Side-chain changes in a nanobody against FlaF

The nanobody covered a helical surface of the bacterial flagellar biosynthesis regulatory protein FlaF, where charged and polar side chains lay alongside exposed hydrophobic ones. Its CDR3 loop lay over an arginine-bearing stretch, while CDR2 and nearby framework residues met a more nonpolar area. All structures and binding effects described here were predicted by computation, and none was measured in an experiment.

Target sequence: MPANPLDAYQEVEKATLTGRELEASVLMRAAMRLAELRNNWDAPGRESELDDALRYNQRIWTVFQAELLDEENPLPEEIKRNLISLSAFVDRRTFDVMAFPDADKLDILISINKNIAAGLRGEAA

Starting nanobody: EVQLVESGGGLVQAGGSLRLSCAASGSTVSEHLMRWYRQAPGKQRELVASINIAGITNYVDSVKGRFTISRDNAENTLYLQMNSLKPEDTAVYYCWDQEATLDGDDYWGQGTQVTVSS

Predicted structure:
């Protein structure tokens, strides 16, 4: 059983993320693209849009990983480790969806993005 | 500008090994999400393996245990070690690099042919 991504997220909320509106906005945009695919799984063009949406989400998480690995990032080390662990789950699930598409697999990716975005905006304190 | 040049492909007998290289310029392989894809004639390009900037690797099930993705930061090169090759592995193999910026692009190499004879 993989690490529980919601536990890692809850630890981040407790550590009080800074209000980073751009990052929250792009996370929500990625979540909404995935949700649209989830709700319209049999629509024409789904394969191409799924690939694009997953690559977009991975780009966001790659930017986060780069920020977390930066030694000058002032976040507490425990929070960095939790976010890296969460990003690892996102990467593994994204790889799995690309290899074996299934609408249900998107649910956790959508949830992670929404919860992190809320935390960045200070909404889920 | 990012440029990716694959090499190391060739003809090999089933059960053999090859190591593919992807030399990068204009980017730093350790700072980007990188992948190998492959495309057999008449088929869609498919994902093979990935390595992210934290060093976490993923593989499709058909290659797990046989293929290893890695990178050498000093040579700025991505590798795919392919062992126990099967005829089903015959394809053009492509290196892929994703810029780590919100407005960045993805880059593809030109590909290297791998042919596995039975």
């Amino acid at each position: 059983m993989p690490a529980n991504p919601l536990d890692a997220y809850q630890e981040v909320e407790k550590a009080t993320l800074t209000g980073r509106e751009l990052e929250a906005s792009v996370l929500m945009r990625a979540a909404m693209r995935l949700a649209e695919l989830r709700n319209n799984w049999d629509a024409p063009g789904r394969e191409s849009e799924l690939d694009d949406a997953l690559r977009y989400n991975q780009r966001i998480w790659t930017v986060f990983q780069a920020e977390l690995l930066d030694e000058e990032n002032p976040l507490p080390e425990e929070i960095k480790r939790n976010l890296i662990s969460l990003s690892a789950f996102v990467d593994r699930r994204t790889f799995d969806v690309m290899a074996f598409p299934d609408a249900d697999k998107l649910d956790i990716l959508i949830s992670i993005n929404k919860n992190i975005a809320a935390g960045l905006r200070g909404e889920a304190a | 500008e990012v440029q990716l040049v694959e090499s190391g492909g060739g003809l090999v007998q089933a059960g053999g090994s090859l190591r593919l290289s992807c030399a990068a310029s204009g980017s730093t392989v350790s700072e980007h999400l990188m992948r190998w894809y492959r495309q057999a004639p008449g088929k869609q390009r498919e994902l093979v393996a990935s390595i992210n900037i934290a060093g976490i690797t993923n593989y499709v099930d058909s290659v797990k245990g046989r293929f290893t993705i890695s990178r050498d930061n000093a040579e700025n090169t991505l590798y795919l070690q392919m062992n126990s090759l099967k005829p089903e592995d015959t394809a053009v193999y492509y290196c892929w690099d994703q810029e780590a910026t919100l407005d960045g692009d993805d880059y593809w190499g030109q590909g290297t042919q791998v042919t596995v004879s039975s």

Nanobody residues are numbered sequentially, not by an antibody scheme. Each mutant was made from and compared with the reference, meaning the best design up to that point.

The first change, E99L, replaced a CDR3 glutamate whose backbone was hydrogen-bonded to target Arg59. The calculation disfavored it. Leu99 kept the backbone bond, so the contacts did not explain the result, although losing a negative charge near an arginine may have contributed.

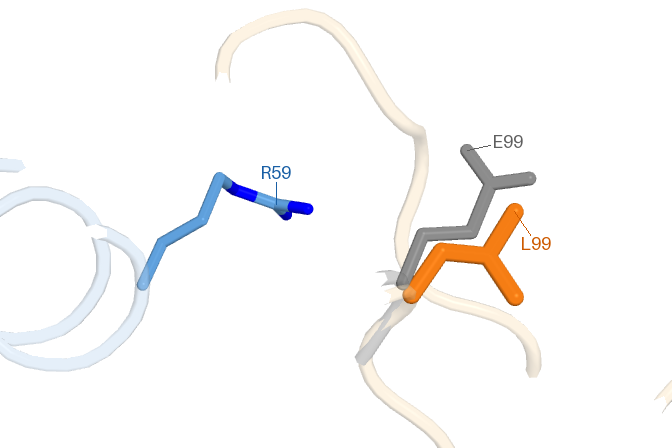
E99L beside target Arg59, with the old side chain in gray, the new one in orange and the target in blue. Throughout, dashed lines are the polar contacts of just the one model drawn; the discussion ignores those that don't recur across predictions.

In CDR2, S50R put arginine in place of a serine that rested against target Phe95. This mutant was strongly disfavored. It could not be placed reliably on FlaF, perhaps because a long, charged side chain had no room beside the aromatic ring.

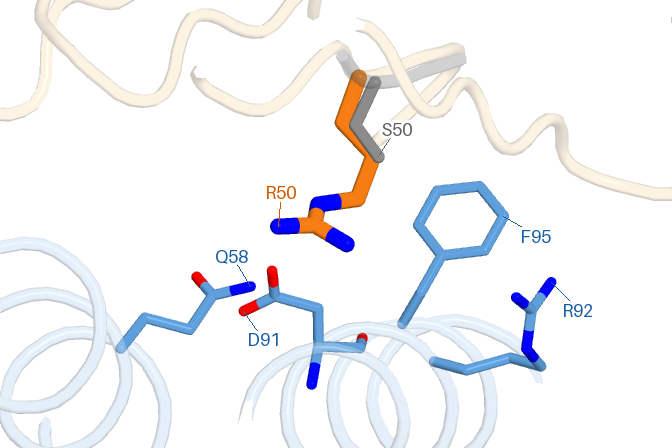
S50R with target Gln58, Asp91, Arg92 and Phe95.

I53F changed a CDR2 isoleucine that lay against target Gln65, Ala66 and Leu69. The calculation disfavored it by a wide margin and gave no dependable binding geometry. Both residues are hydrophobic, so the likely problem was the size and flat shape of the ring.

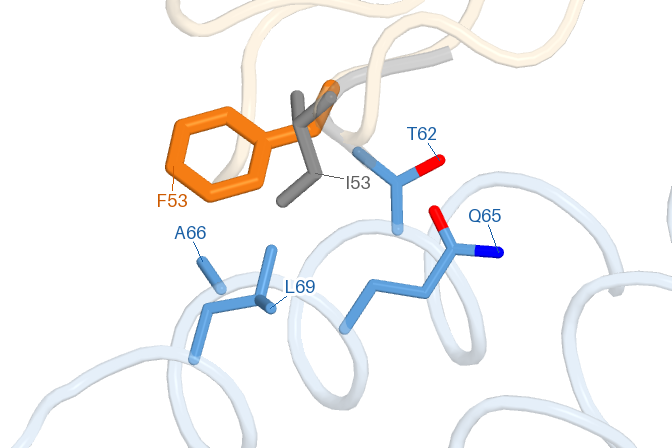
I53F with target Thr62, Gln65, Ala66 and Leu69.

L102T altered the CDR3 leucine that touched a hydrophobic cluster of target Leu22, Val26, Ile60 and Val63. The mutant was heavily disfavored, and its position on the target was uncertain. Threonine, shorter and partly polar, probably could not cover this patch as leucine had.

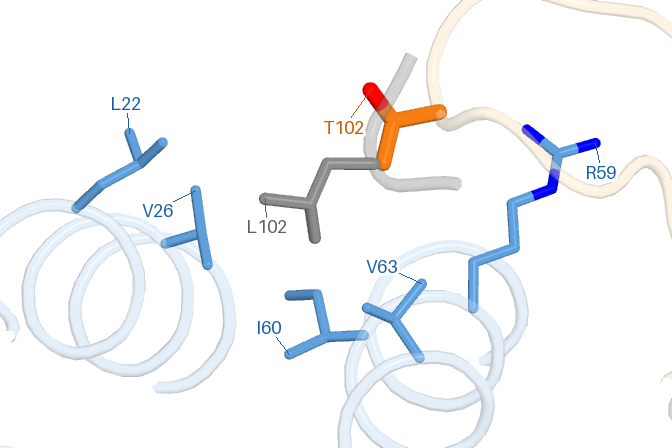
L102T with target Leu22, Val26, Arg59, Ile60 and Val63.

Q98F replaced a CDR3 glutamine that hydrogen-bonded to the backbone of target Arg55 and leaned on target Arg59. It was strongly disfavored, with no trustworthy model of the complex. Phenylalanine cannot make that side-chain hydrogen bond, and its bulk may also have crowded the helix.

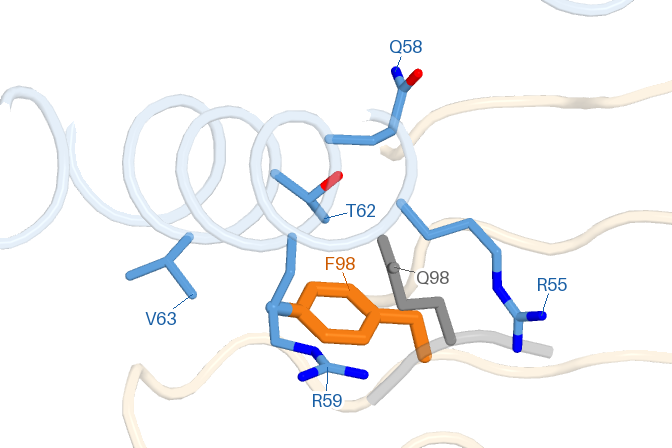
Q98F with target Arg55, Gln58, Arg59, Thr62 and Val63.

Y59F removed the hydroxyl from the nanobody's Tyr59, a CDR2 residue that only grazed target Phe95. The calculation was essentially indifferent, and tyrosine stayed. Phenylalanine made the same marginal contact, suggesting that the hydroxyl did little at the interface.

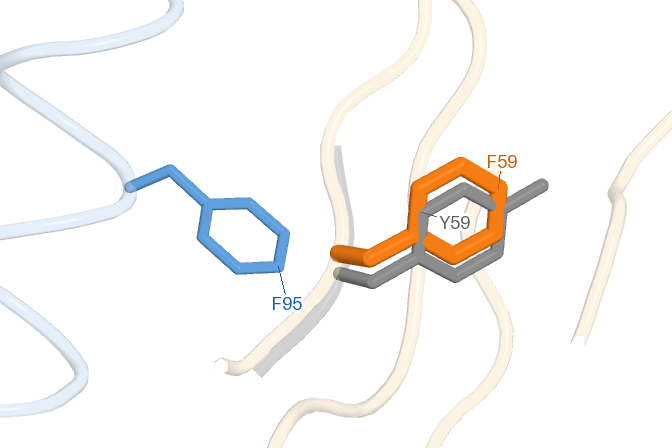
Y59F beside target Phe95.

L102G took away the side chain that met target Leu22, Val26, Ile60 and Val63. The calculation strongly disfavored the mutant and settled on no reliable arrangement. Together with the threonine result, this suggested that the starting design depended on a sizable nonpolar group here, though glycine may also have loosened the loop.

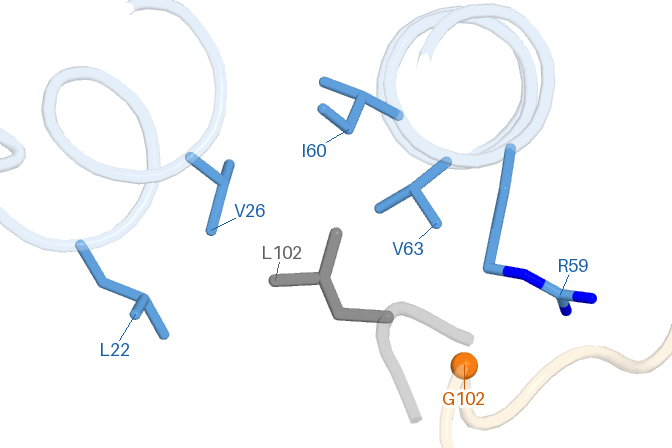
L102G laid onto the reference pose, with target Leu22, Val26, Arg59, Ile60 and Val63.

G104V added a side chain to a CDR3 glycine whose backbone hydrogen-bonded to target Arg59. It was neither favored nor disfavored, and the starting design remained the reference. Val104 had no persistent contact with FlaF. Elsewhere, nanobody Gln98 exchanged its bond to target Arg55 for bonds to target Arg59 and Thr62, and nanobody Ile53 also reached that threonine. Nanobody Leu47 and Leu102 lost touch with target Met98 and Leu22, respectively. These gains and losses may have roughly cancelled.

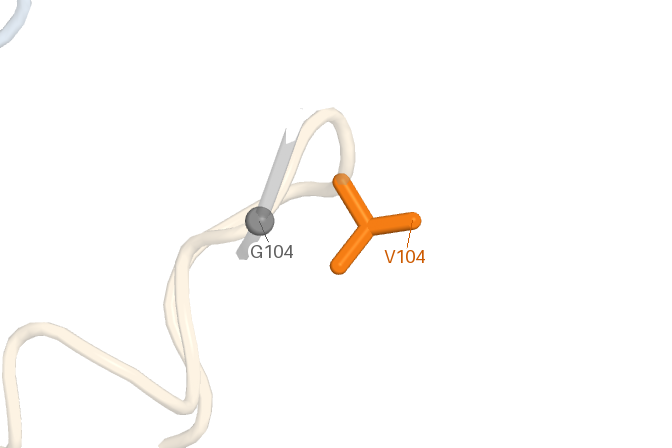
G104V with the old binder laid onto the new pose and no target residue near enough to draw.

I56W put tryptophan in place of a CDR2 isoleucine that sat against target Ala88. The calculation favored this mutant, which became the reference. Trp56 lay on the same alanine. Because alanine is small, it plausibly left room on the helix for a broad ring to cover more nonpolar surface.

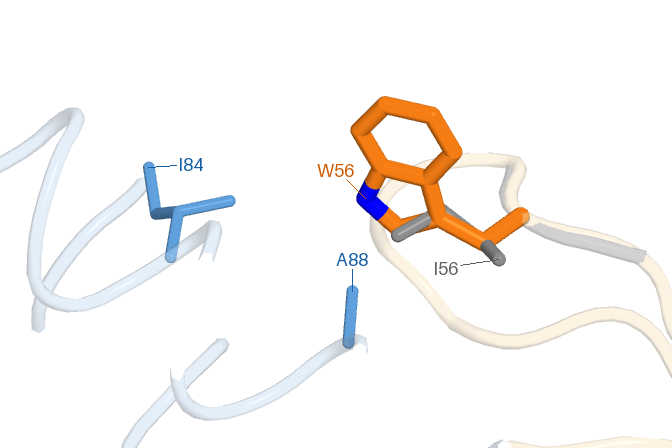
I56W with target Ile84 and Ala88.

N58M changed a CDR2 asparagine that, in the new reference, hydrogen-bonded to target Asp91 and touched target Arg92 and Phe95. The change was favored and was carried forward with I56W. Met58 lay against all three residues, while nanobody Asn52 gained a hydrogen bond to target Asp91. Methionine probably improved the nonpolar packing while the aspartate still had a polar partner.

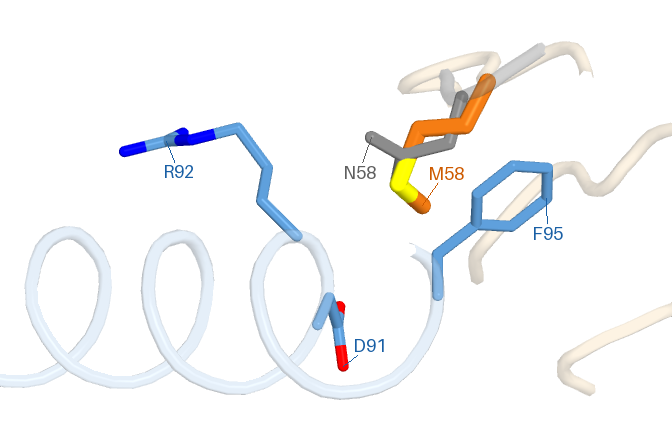
N58M with target Asp91, Arg92 and Phe95.

D105E lengthened a CDR3 aspartate that had only slight contact with target Arg59. The calculation showed no real preference, so the change was not kept. Glu105 was just as peripheral and carried the same charge, which may explain the result. Nearby, nanobody Glu99 gained a hydrogen bond with that arginine and nanobody Gln98 lost one.

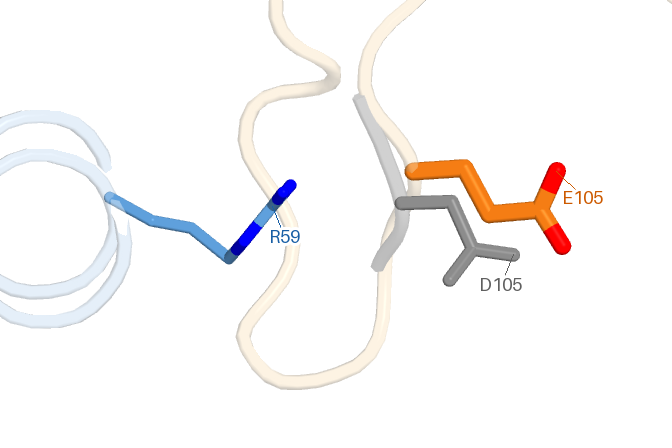
D105E beside target Arg59.

G104Y placed tyrosine at the glycine whose backbone bonded to target Arg59. This mutant was sharply disfavored, and no clear binding mode emerged. Since valine had been tolerated in the starting design, glycine itself did not seem essential; more likely the loop could not accommodate so large a ring.

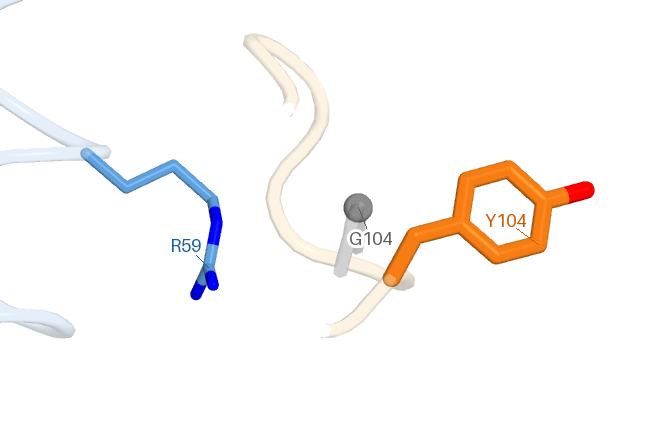
G104Y laid onto the reference pose, with target Arg59.

Y59F was next made in the reference carrying Trp56 and Met58, where the nanobody's tyrosine still only brushed target Phe95. Once more it was neither favored nor disfavored, and it was left out. The phenylalanine stayed at the fringe, and a new backbone hydrogen bond from nanobody Glu99 to target Arg59 brought no evident advantage.

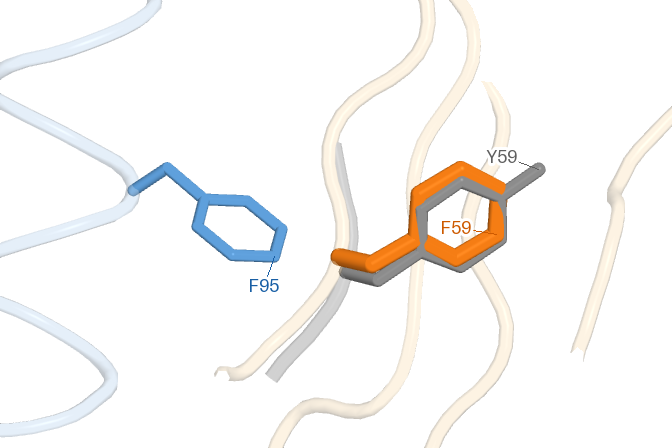
Y59F in the later reference, beside target Phe95.

M58L exchanged the methionine lying on target Asp91, Arg92 and Phe95 for leucine. The two came out about level in the calculation, and methionine was retained. Leu58 kept the arginine and phenylalanine contacts but not the aspartate, and the backbone of nanobody Glu99 gained a bond to target Arg59. Nonpolar character at about this size seemed to matter more than methionine's particular shape.

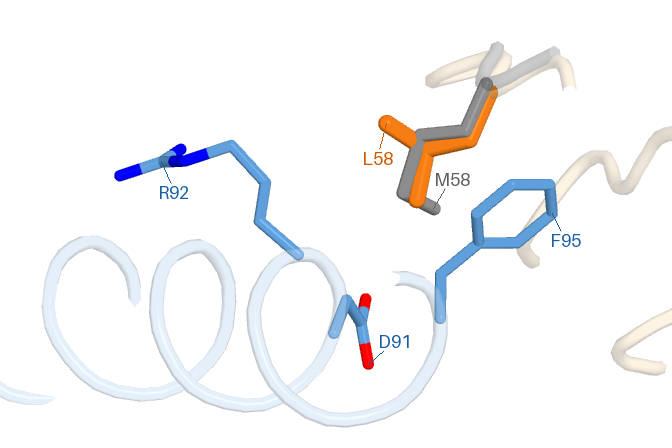
M58L with target Asp91, Arg92 and Phe95.

In CDR1, R35N shortened an arginine that hydrogen-bonded to target Gln58 and touched target Met98. The calculation disfavored it. Asn35 made no lasting contact, presumably for lack of reach. Nanobody Gln98 also lost its bonds to the target backbone and its packing on target Arg59, while it and nanobody Leu102 came to rest on target Arg55. The nanobody's arginine had lain near the like charge of target Arg55 in the starting design, but its contacts apparently outweighed any repulsion.

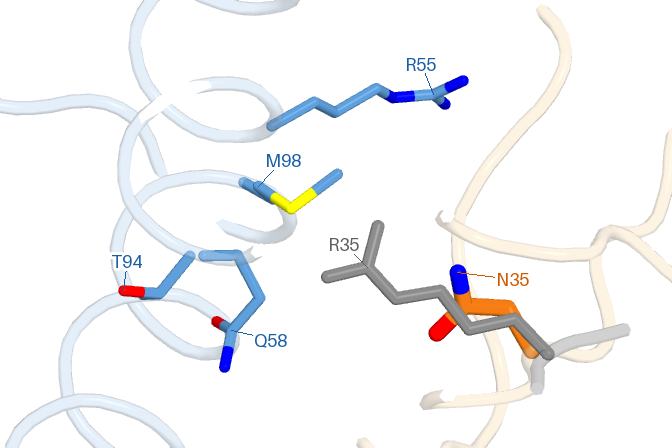
R35N with target Arg55, Gln58, Thr94 and Met98.

S50H introduced histidine at the serine next to target Phe95. The mutant was disfavored. His50 still touched the ring, so the contacts alone gave no explanation. Taken with the arginine result, it suggested a tight space better suited to a small residue.

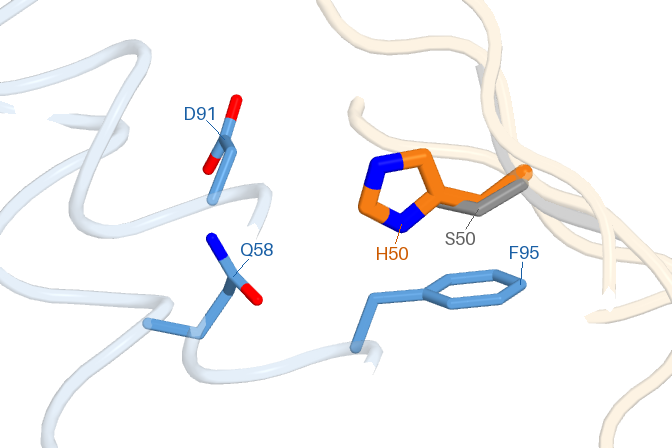
S50H with target Gln58, Asp91 and Phe95.

W96D replaced a CDR3 tryptophan that lay against target Arg55. It was favored by the calculation and became the reference. Asp96 formed a salt bridge with that arginine, and the nanobody's framework Tyr37 added a hydrogen bond to it. Nanobody Gln98 gave up its bonds to the backbone of target Arg55 and Arg59 to bond with and lie against target Thr62, while nanobody Leu102 lost contact with target Leu22. Pairing the arginine's charge was probably worth more than covering it with a ring.

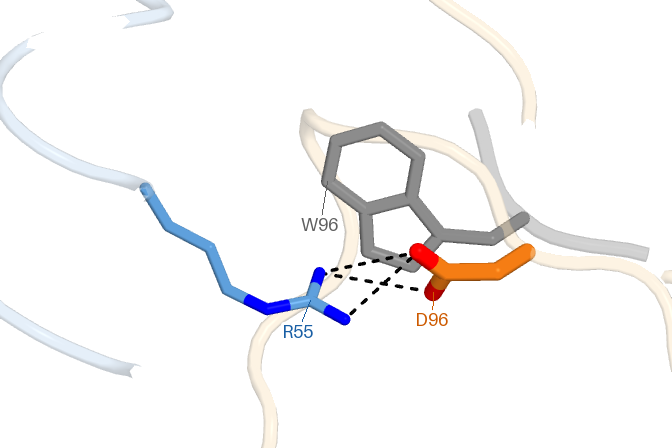
W96D beside target Arg55.

The best design overall was I56W/N58M/W96D. The calculation strongly favored it over the starting nanobody and predicted its interface with confidence.

Final nanobody: EVQLVESGGGLVQAGGSLRLSCAASGSTVSEHLMRWYRQAPGKQRELVASINIAGWTMYVDSVKGRFTISRDNAENTLYLQMNSLKPEDTAVYYCDDQEATLDGDDYWGQGTQVTVSS

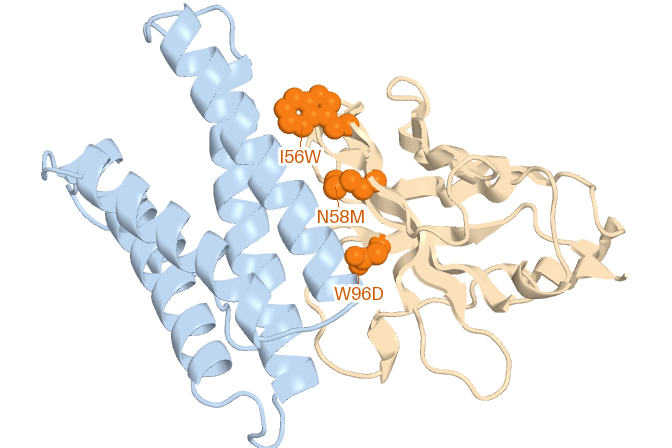
The whole final complex, with FlaF in pale blue, the nanobody in pale orange and the I56W/N58M/W96D side chains as orange spheres.

On the CDR2 side of this surface, the predictions favored nonpolar side chains sized to the available space. Target Phe95 was surrounded by nanobody Leu47, Ser50, Met58 and Val60, with small serine preferred at position 50 and either methionine or leucine serving at 58. A broad ring at nanobody position 56 covered target Ile84 and Ala88 in the final model, whereas isoleucine was preferred to a ring at 53, against target Gln65, Ala66 and Leu69.

Around target Arg55, Gln58, Arg59 and Thr62, the predictions favored charged and polar partners on the nanobody: an acid at 96, glutamine at 98, glutamate at 99 and the long reach of arginine at 35. Leucine was also preferred at nanobody position 102, although it was tested only in the starting design and was not among the final model's main contacts. Conservative changes at nanobody positions 59 and 105 made little difference. The predictions weighed most heavily against arginine at 50, aromatic rings at 53, 98 and 104, and a smaller or more polar residue at 102.